Q: The target is the DRBM domain of Ribonuclease 3 from Mycoplasmoides gallisepticum: DYKSIFQEIIHSTGLNMKIHYERTYDRQKNLHTVSLYAGGIMYGEGKDSSTHKAEIKAAKEAISKFRG

The starting binder is a nanobody: QVQLVESGGGLVQPGGSLRLSCAASGFTFKEFKRLLMGWFRQAPGQGLEAVAAISANGGFIYYADSVKGRFTISRDNSKNTLYLQMNSLRAEDTAVYYCAAKDVYYYRPSSGVTYWGQGTLVTVSS

Predicted structure:
């Protein structure tokens, strides 16, 4: 579960950063966009017709900033 | 076996600059590329403060508000070395600076071992 992994990475840093998911929806395209922030900086973004899948894509991108 | 060794500390006047280095040994190239690395500092009588951190690919970079714009963290993965360029130094920057590294590729990232160096003293004084 990429969301859980990202949370653990951030928590293990000891930097006391807050994780925030920002969600928007484009009705005409039936497209959810999820942007994942830590400490106010965006680390990942995902787009999907499912909010859950968009969140997972955002988390996967964010993890790549640490594990790439 | 695994070792982090800081260097570059010393006495400097306010407004001056220092460059800290942290040499990592005992890691293979692949192991080193798993490490989130950073600098922490401890002033006399104070707790440990995170100063800056950087992931292996540079996709994550952190600076404490107190050092933003003055300090730059970097790493040279081919040399297994972490750097901290400290400019516009102030008396408040006086501290022992520690290099730290954490393996973020563990199955459970929170279970990864954290490695610490011995520290290097930075004194900013007239």
């Amino acid at each position: 579960d990429y969301k859980s992994i990202f949370q653990e990475i951030i928590h293990s840093t000891g930097l006391n950063m807050k994780i925030h998911y920002e969600r928007t929806y484009d009705r005409q395209k039936n497209l959810h966009t999820v942007s994942l922030y830590a400490g106010g900086i965006m680390y990942g973004e995902g787009k999907d017709s499912s909010t859950h899948k968009a969140e997972i894509k955002a988390a996967k991108e964010a993890i790549s900033k640490f594990r790439g | 076996q695994v070792q982090l060794v800081e260097s570059g500390g010393g006495l400097v006047q306010p407004g001056g600059s220092l460059r800290l280095s942290c040499a990592a040994s005992g890691f293979t190239f692949k192991e080193f590329k798993r490490l989130l690395m950073g600098w922490f500092r401890q002033a006399p009588g104070q707790g440990l403060e995170a100063v800056a951190a950087i992931s292996a690919n540079g996709g994550f970079i952190y600076y404490a508000d107190s050092v933003k714009g003055r300090f730059t963290i970097s790493r040279d993965n081919s040399k297994n070395t972490l750097y901290l360029q400290m400019n516009s130094l102030r008396a408040e920057d006086t501290a022992v600076y520690y290099c730290a590294a954490k393996d973020v590729y563990y199955y459970r990232p929170s279970s990864g071992v954290t490695y610490w160096g011995q520290g290097t003293l930075v004194t900013v004084s007239s």

A: Every structure and binding outcome here is a computed prediction, not a measurement.

Q: Numbering each chain sequentially, binder Ser55 in CDR2 hydrogen-bonds to the backbone of target Lys65. Ser55Ala: keep or toss, binding-wise?

A: Toss; predicted binding worsens sharply, and the binder can no longer be placed reliably. Alanine lacks only serine's hydroxyl, which suggests that this hydrogen bond is an anchor.

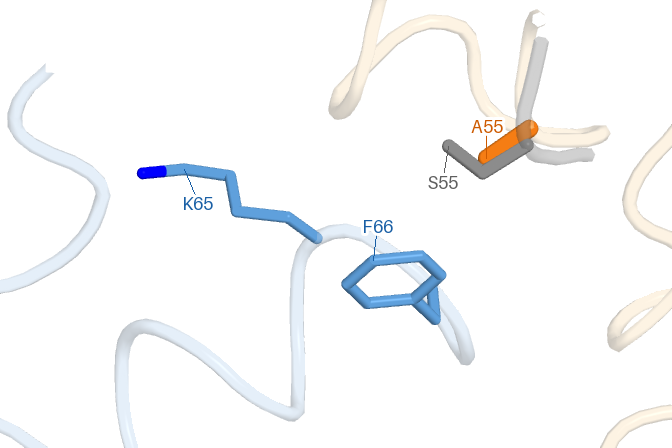
Ser55Ala beside target Lys65 and Phe66, with the old side chain gray, the new one orange and target residues blue. Dashes in these pictures mark polar contacts in a single prediction; only those that persist from model to model count as bonds in the text.

Q: Binder Phe60 in CDR2 rests against target Leu15, Met17, Tyr43 and Phe66. Binder Tyr105 in CDR3 lies against target Arg67 and hydrogen-bonds to its backbone. If Phe60Tyr + Tyr105Arg were the only difference from the baseline, would binding remain the same?

A: No, it is predicted to decrease greatly, and no convincing complex emerges. A hydroxyl may suit that greasy patch poorly, and arginine may repel target Arg67, but the effects cannot be separated.

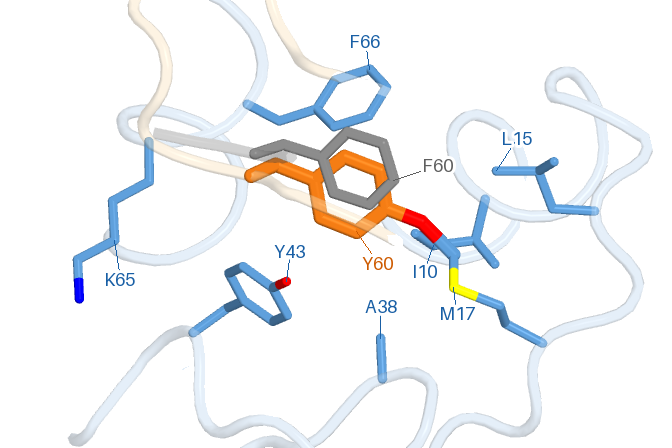
Phe60Tyr among target residues including Leu15, Met17, Tyr43 and Phe66.

Q: In CDR2, binder Asn57 hydrogen-bonds to the backbone of target Ser64 and touches target Gly68, while binder Tyr62 meets target Leu15. Will the target be bound less tightly after Asn57Gln + Tyr62Thr?

A: Yes, far less tightly in the prediction, with no dependable placement. Glutamine may overshoot the hydrogen bond, or threonine may fall short of the leucine.

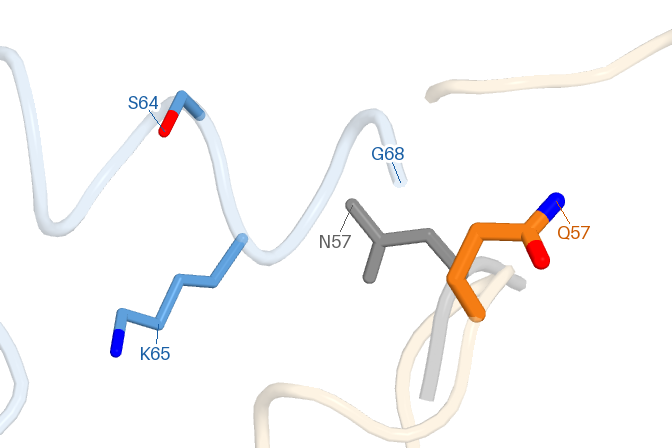
Asn57Gln with target Ser64, Lys65 and Gly68.

Q: Binder Ala53 in CDR2 only grazes target Leu15. Does Ala53Tyr undermine what the baseline already does well?

A: No, predicted binding keeps pace. The tyrosine contacts target Thr13 and Leu15 and hydrogen-bonds to the threonine's backbone. However, binder Leu36 loses target Thr13 and binder Phe60 loses target Leu15, so gains and losses may cancel. The starting design remains the baseline.

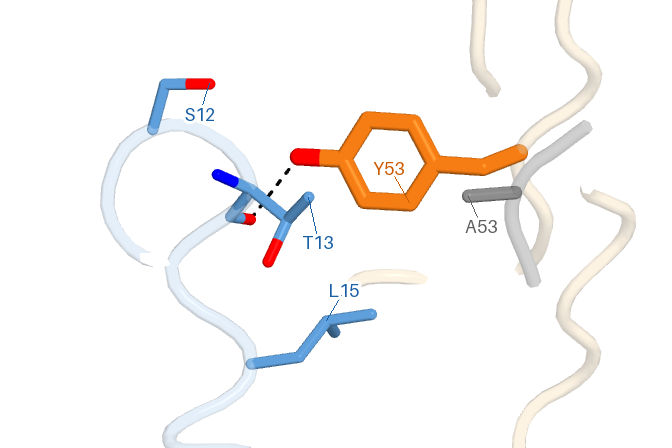
Ala53Tyr beside target Ser12, Thr13 and Leu15.

Q: What would you anticipate from Ser55Gly, at the binder serine that bonds to the backbone of target Lys65?

A: A steep decline in predicted binding, with the binder's position uncertain. Like alanine, glycine has no side-chain hydroxyl to make that bond, and it may also loosen the loop.

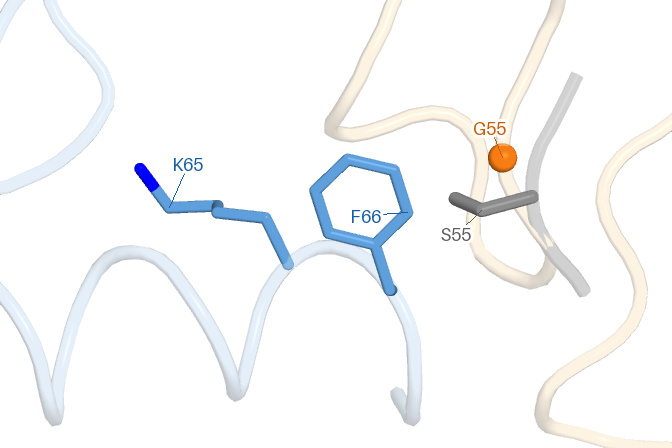
Ser55Gly with target Lys65 and Phe66.

Q: Binder Val113 in CDR3 has no consistent contact with the target. Val113Phe: keep or toss?

A: Keep; predicted binding improves, making this the baseline. The ring reaches target Thr13, and binder Gly112 gains a hydrogen bond with target Ser12, backbone to backbone. These gains seem to outweigh binder Tyr106 losing its bond to target Arg67 and binder Pro109 leaving target Glu8 and Ile9.

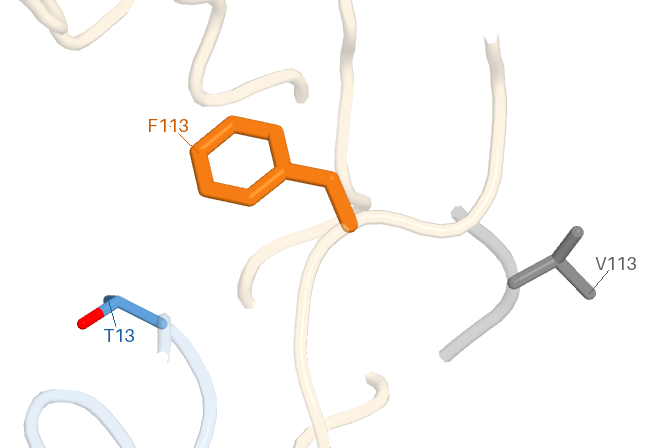
Val113Phe near target Thr13, with the old binder laid onto the new pose.

Q: Binder Tyr105 leans on target Arg67. If Tyr105Trp were the only difference from this baseline, would binding remain the same?

A: Yes, it is predicted to stay about the same. Tryptophan also lies against the arginine, so either aromatic face seems to serve. The baseline keeps tyrosine.

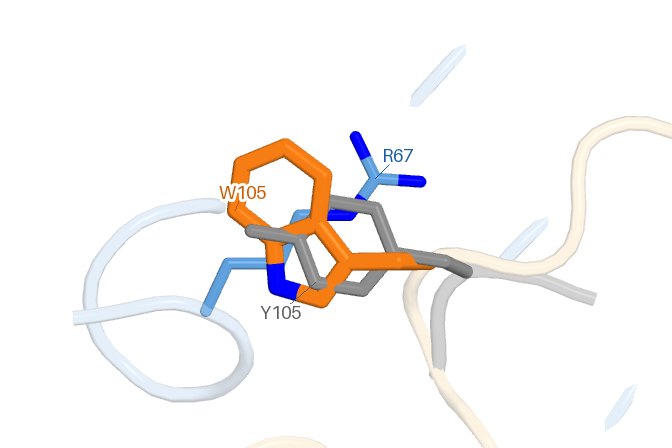
Tyr105Trp beside target Arg67.

Q: Binder Arg108 in CDR3 forms a salt bridge with target Glu8. Will the target be bound less tightly after Arg108Glu?

A: No, about equally tightly, as modelled. The glutamate finds no lasting partner on the target, so the salt bridge apparently contributes little, as is common when water competes for the charges. The edit is not carried forward.

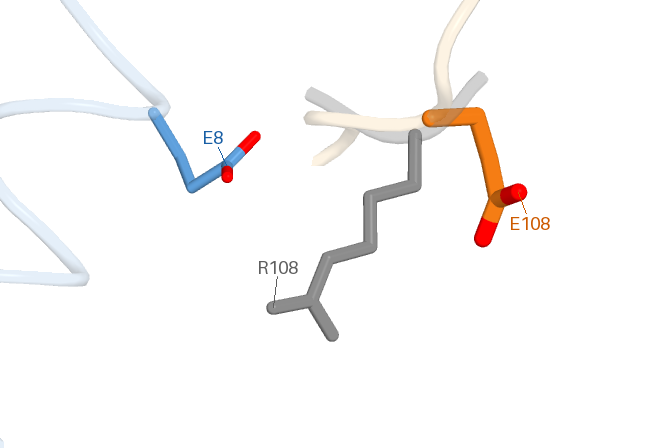
Arg108Glu with target Glu8.

Q: Binder Gly112 in CDR3 shares a backbone hydrogen bond with target Ser12. Does Gly112Leu undermine what the baseline does well?

A: Yes, it badly undermines predicted binding and leaves no credible docking. The backbones probably approach too closely to accommodate leucine, or the loop needs a bend that glycine makes most easily.

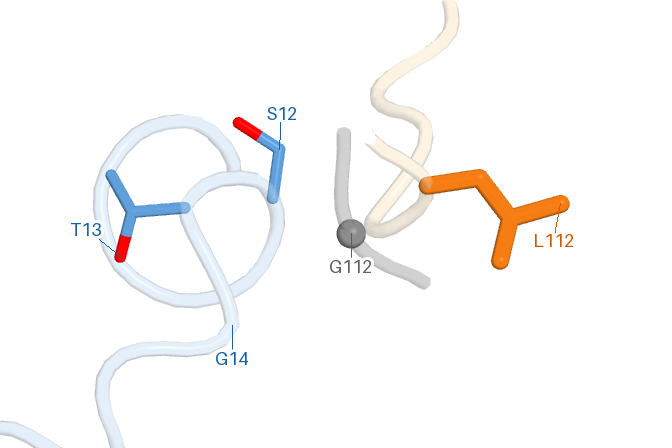
Gly112Leu near target Ser12, Thr13 and Gly14.

Q: Binder Phe113 sits against target Thr13. What outcome would you anticipate from Phe113Arg?

A: A large predicted decline. Arginine makes no stable contact, and the binder shifts. Its Lys33 and Asn57 gain bonds to target Gly68 and Arg67, respectively, but its Val104 leaves target Phe66 and Arg67, and its Tyr105 also leaves that arginine. The phenyl ring probably helps seat CDR3 in a way a flexible, charged chain cannot.

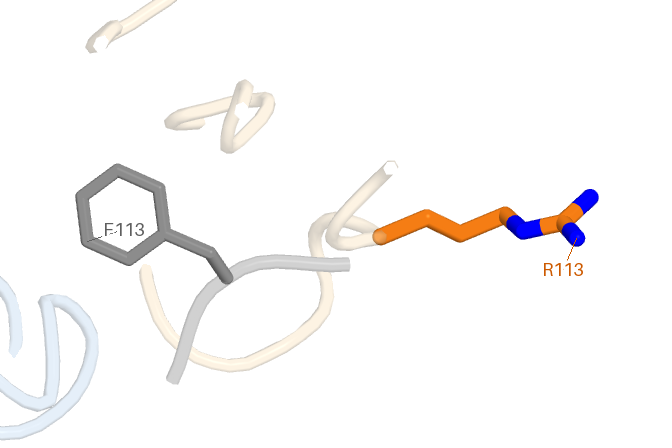
Phe113Arg, with the old binder laid onto the new pose and no target residue close enough to draw.

Q: Binder Phe60 nestles among target Leu15, Met17, Tyr43 and Phe66, and its backbone bonds to that of target Lys65. Phe60Leu: keep or toss?

A: Toss; computed binding is far worse, with no trustworthy arrangement of the pair. Leucine is also hydrophobic, so the patch seems to need the ring's size and flat shape as well.

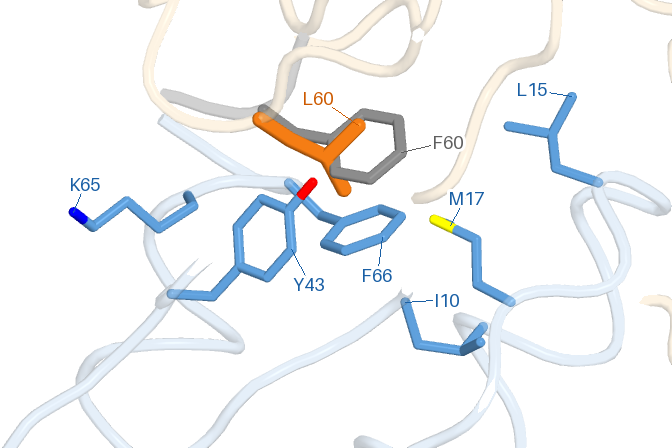
Phe60Leu among target residues including Leu15, Met17, Tyr43 and Phe66.

Q: Back at binder Gly112, with its backbone bond to target Ser12, would binding remain the same if Gly112Thr were the only difference?

A: No, it is expected to decrease greatly. That bond disappears, and binder Val104 loses target Phe66 and Arg67. Binder Lys102 trades its packing against target Ser12 for a bond to that residue's backbone. Threonine and leucine both fare poorly, pointing to a need for glycine's small size or flexibility.

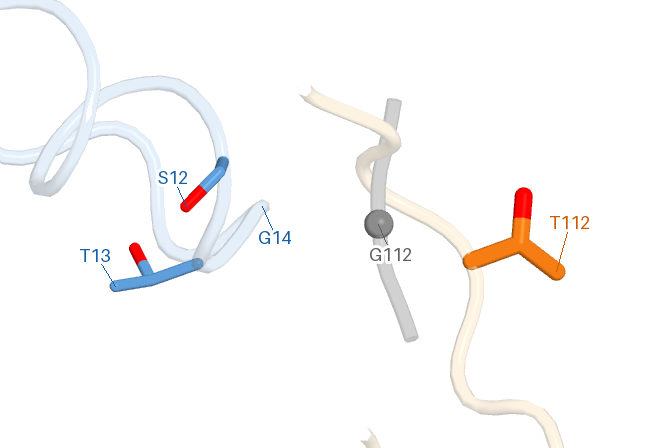
Gly112Thr beside target Ser12, Thr13 and Gly14.

Q: In CDR3, binder Lys102 touches and hydrogen-bonds to target Ser12, while binder Arg108 pairs with target Glu8. Will the target be bound less tightly after Lys102Leu + Arg108Gly?

A: No, more tightly by prediction, and both edits join the baseline. Leucine fits against target Ser12 and Thr13, while glycine has no regular partner. Binder Tyr107 now hydrogen-bonds to target Glu8 and touches target Ser12, though binder Tyr62 loses target Met17. Leucine may pack better and glycine may let the loop resettle, but neither edit can be credited alone.

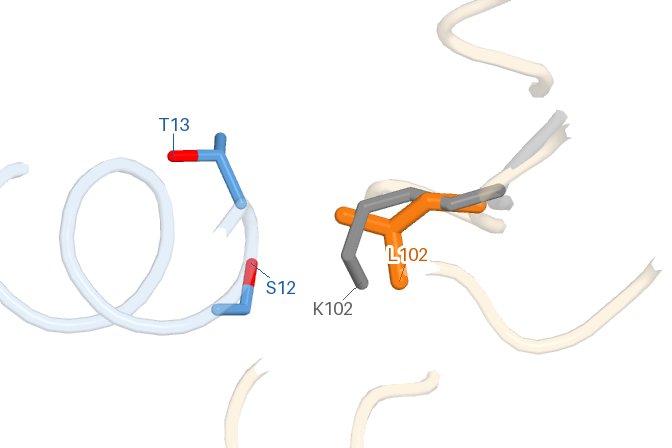
Lys102Leu with target Ser12 and Thr13.

Q: Binder Ser55 still bonds to the backbone of target Lys65. Does Ser55Tyr undermine this baseline?

A: Yes, predicted binding falls drastically, and the complex is no longer well defined. Tyrosine has a hydroxyl, but on a large ring that probably cannot fit where serine does.

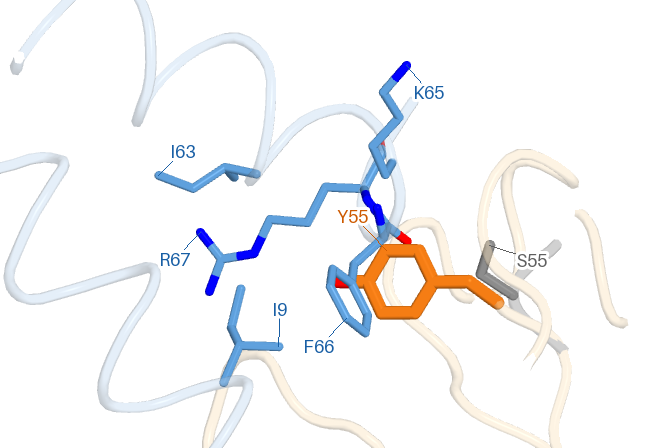
Ser55Tyr laid onto the earlier design's pose, near target residues including Lys65, Phe66 and Arg67.

Q: What would you anticipate from Phe60Asn, replacing the binder ring that meets target Leu15, Met17, Tyr43 and Phe66?

A: A severe decline in modelled binding, without a reliable bound position. A small polar amide is probably poor cover for this largely nonpolar surface.

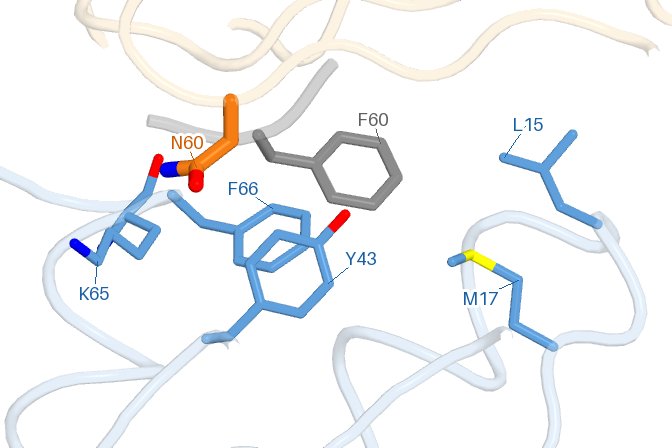
Phe60Asn laid onto the earlier design's pose, with target Leu15, Met17, Tyr43, Lys65 and Phe66.

Q: Binder Tyr105 lies along target Arg67 and bonds to its backbone. Tyr105Leu: keep or toss?

A: Toss; predicted binding worsens greatly. Leucine hardly reaches the arginine, binder Tyr107 loses target Glu8 and Ser12, and binder Asn57 loses target Gly68. Since tryptophan is tolerated here, a broad aromatic face against the arginine is probably what matters.

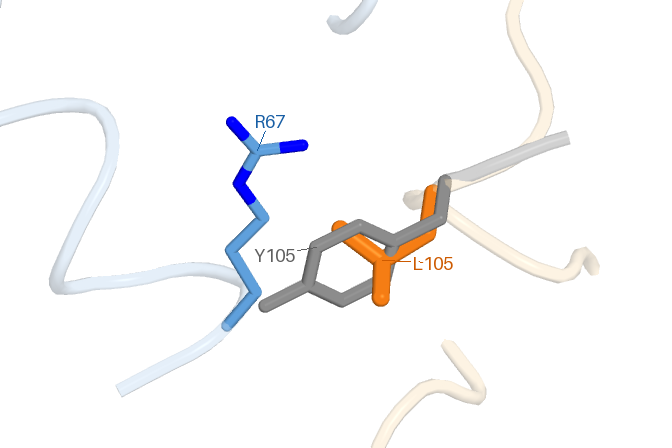
Tyr105Leu beside target Arg67.

Q: Binder Ala53 now makes no persistent target contact. If Ala53Tyr were the only difference from the current baseline, would binding remain the same?

A: No, it is predicted to increase, and the edit is kept. Tyrosine again meets target Thr13 and Leu15 and bonds to the threonine's backbone. Binder Leu36 and Leu102 give up target Thr13, binder Phe60 gives up target Leu15, and binder Tyr107 gains a hydrogen bond to target Arg67. The same edit is neutral in the starting design, so its value seems to depend on the altered CDR3. Its own contacts do not explain the difference.

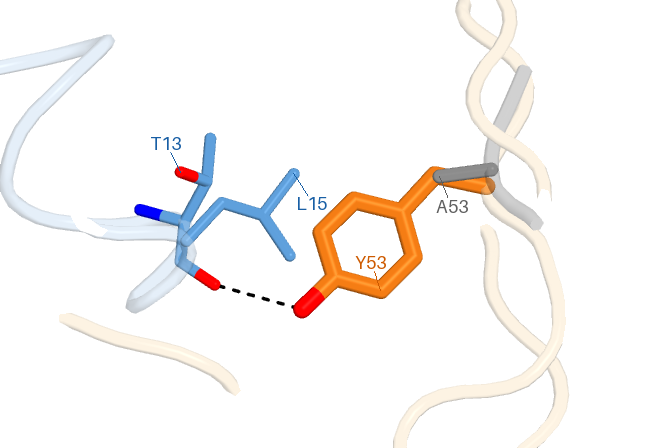
Ala53Tyr with target Thr13 and Leu15.

Q: Binder Gly59 in CDR2 just brushes target Tyr43 and Lys65. Will the target be bound less tightly after Gly59Pro?

A: Yes, much less tightly in the prediction, with no clear placement. Such faint contacts hardly explain it, but proline restricts the backbone and may distort the turn carrying binder Ser55, Asn57 and Phe60.

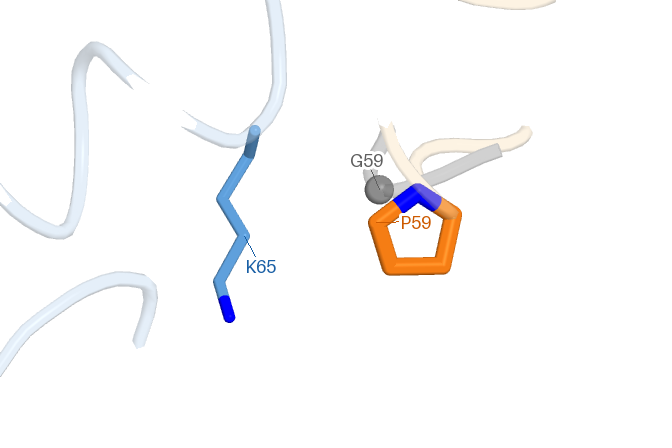
Gly59Pro laid onto the earlier design's pose, beside target Lys65.

Q: Binder Asn57 bonds to the backbone of target Ser64 and touches target Gly68. Binder Phe60 meets target Met17, Tyr43 and Phe66 and shares a backbone bond with target Lys65. Does Asn57Ser + Phe60Tyr undermine the baseline?

A: Yes, predicted binding drops steeply and the docking becomes uncertain, so the baseline stands. Serine may be too short for the bond, or tyrosine's hydroxyl may crowd the patch. No design isolates either edit.

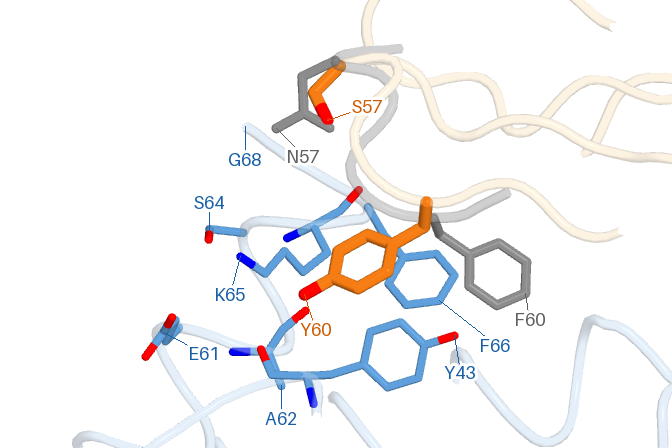
Asn57Ser + Phe60Tyr laid onto the earlier design's pose, near target residues including Tyr43, Ser64, Lys65, Phe66 and Gly68.

Q: Which design is best overall?

A: The one carrying Ala53Tyr + Lys102Leu + Arg108Gly + Val113Phe. It is predicted to bind far better than the start, with a confidently modelled interface: QVQLVESGGGLVQPGGSLRLSCAASGFTFKEFKRLLMGWFRQAPGQGLEAVAYISANGGFIYYADSVKGRFTISRDNSKNTLYLQMNSLRAEDTAVYYCAALDVYYYGPSSGFTYWGQGTLVTVSS

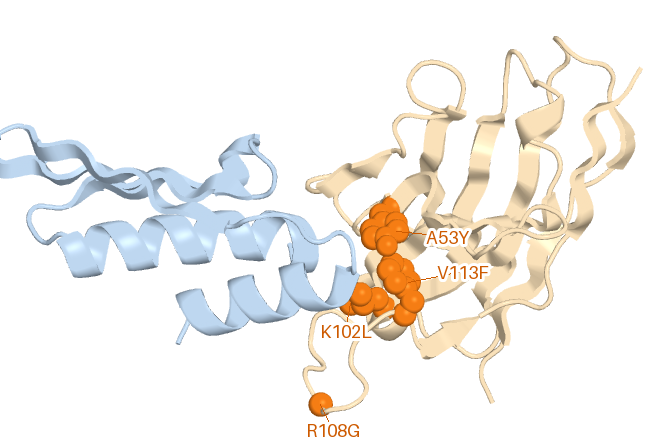
The whole final complex, with the target pale blue, the binder pale orange and side chains that differ from the start as orange spheres.

Q: What does this target want from a binder?

A: The predictions favor preserving the binder's CDR2 core: a small hydroxyl at Ser55 for the backbone of target Lys65, a flexible Gly59, and a plain aromatic ring at Phe60 against target Met17, Tyr43 and Phe66. Binder Asn57 and Tyr62 also look worth keeping, though that evidence comes only from paired edits.

In CDR3, they favor binder Val104 left against target Phe66 and Arg67, an aromatic at 105 beside that arginine, and glycine at 112. The predicted gains cluster around target Ser12, Thr13 and Leu15, and come from binder Phe113, Leu102 together with Gly108, and Tyr53 once those are present. The salt bridge from binder position 108 appears dispensable.

On the binder, the predictions argue against removing the hydroxyl or adding bulk at 55, proline at 59, smaller side chains at 60, leucine at 105, a side chain at 112, and arginine at 113.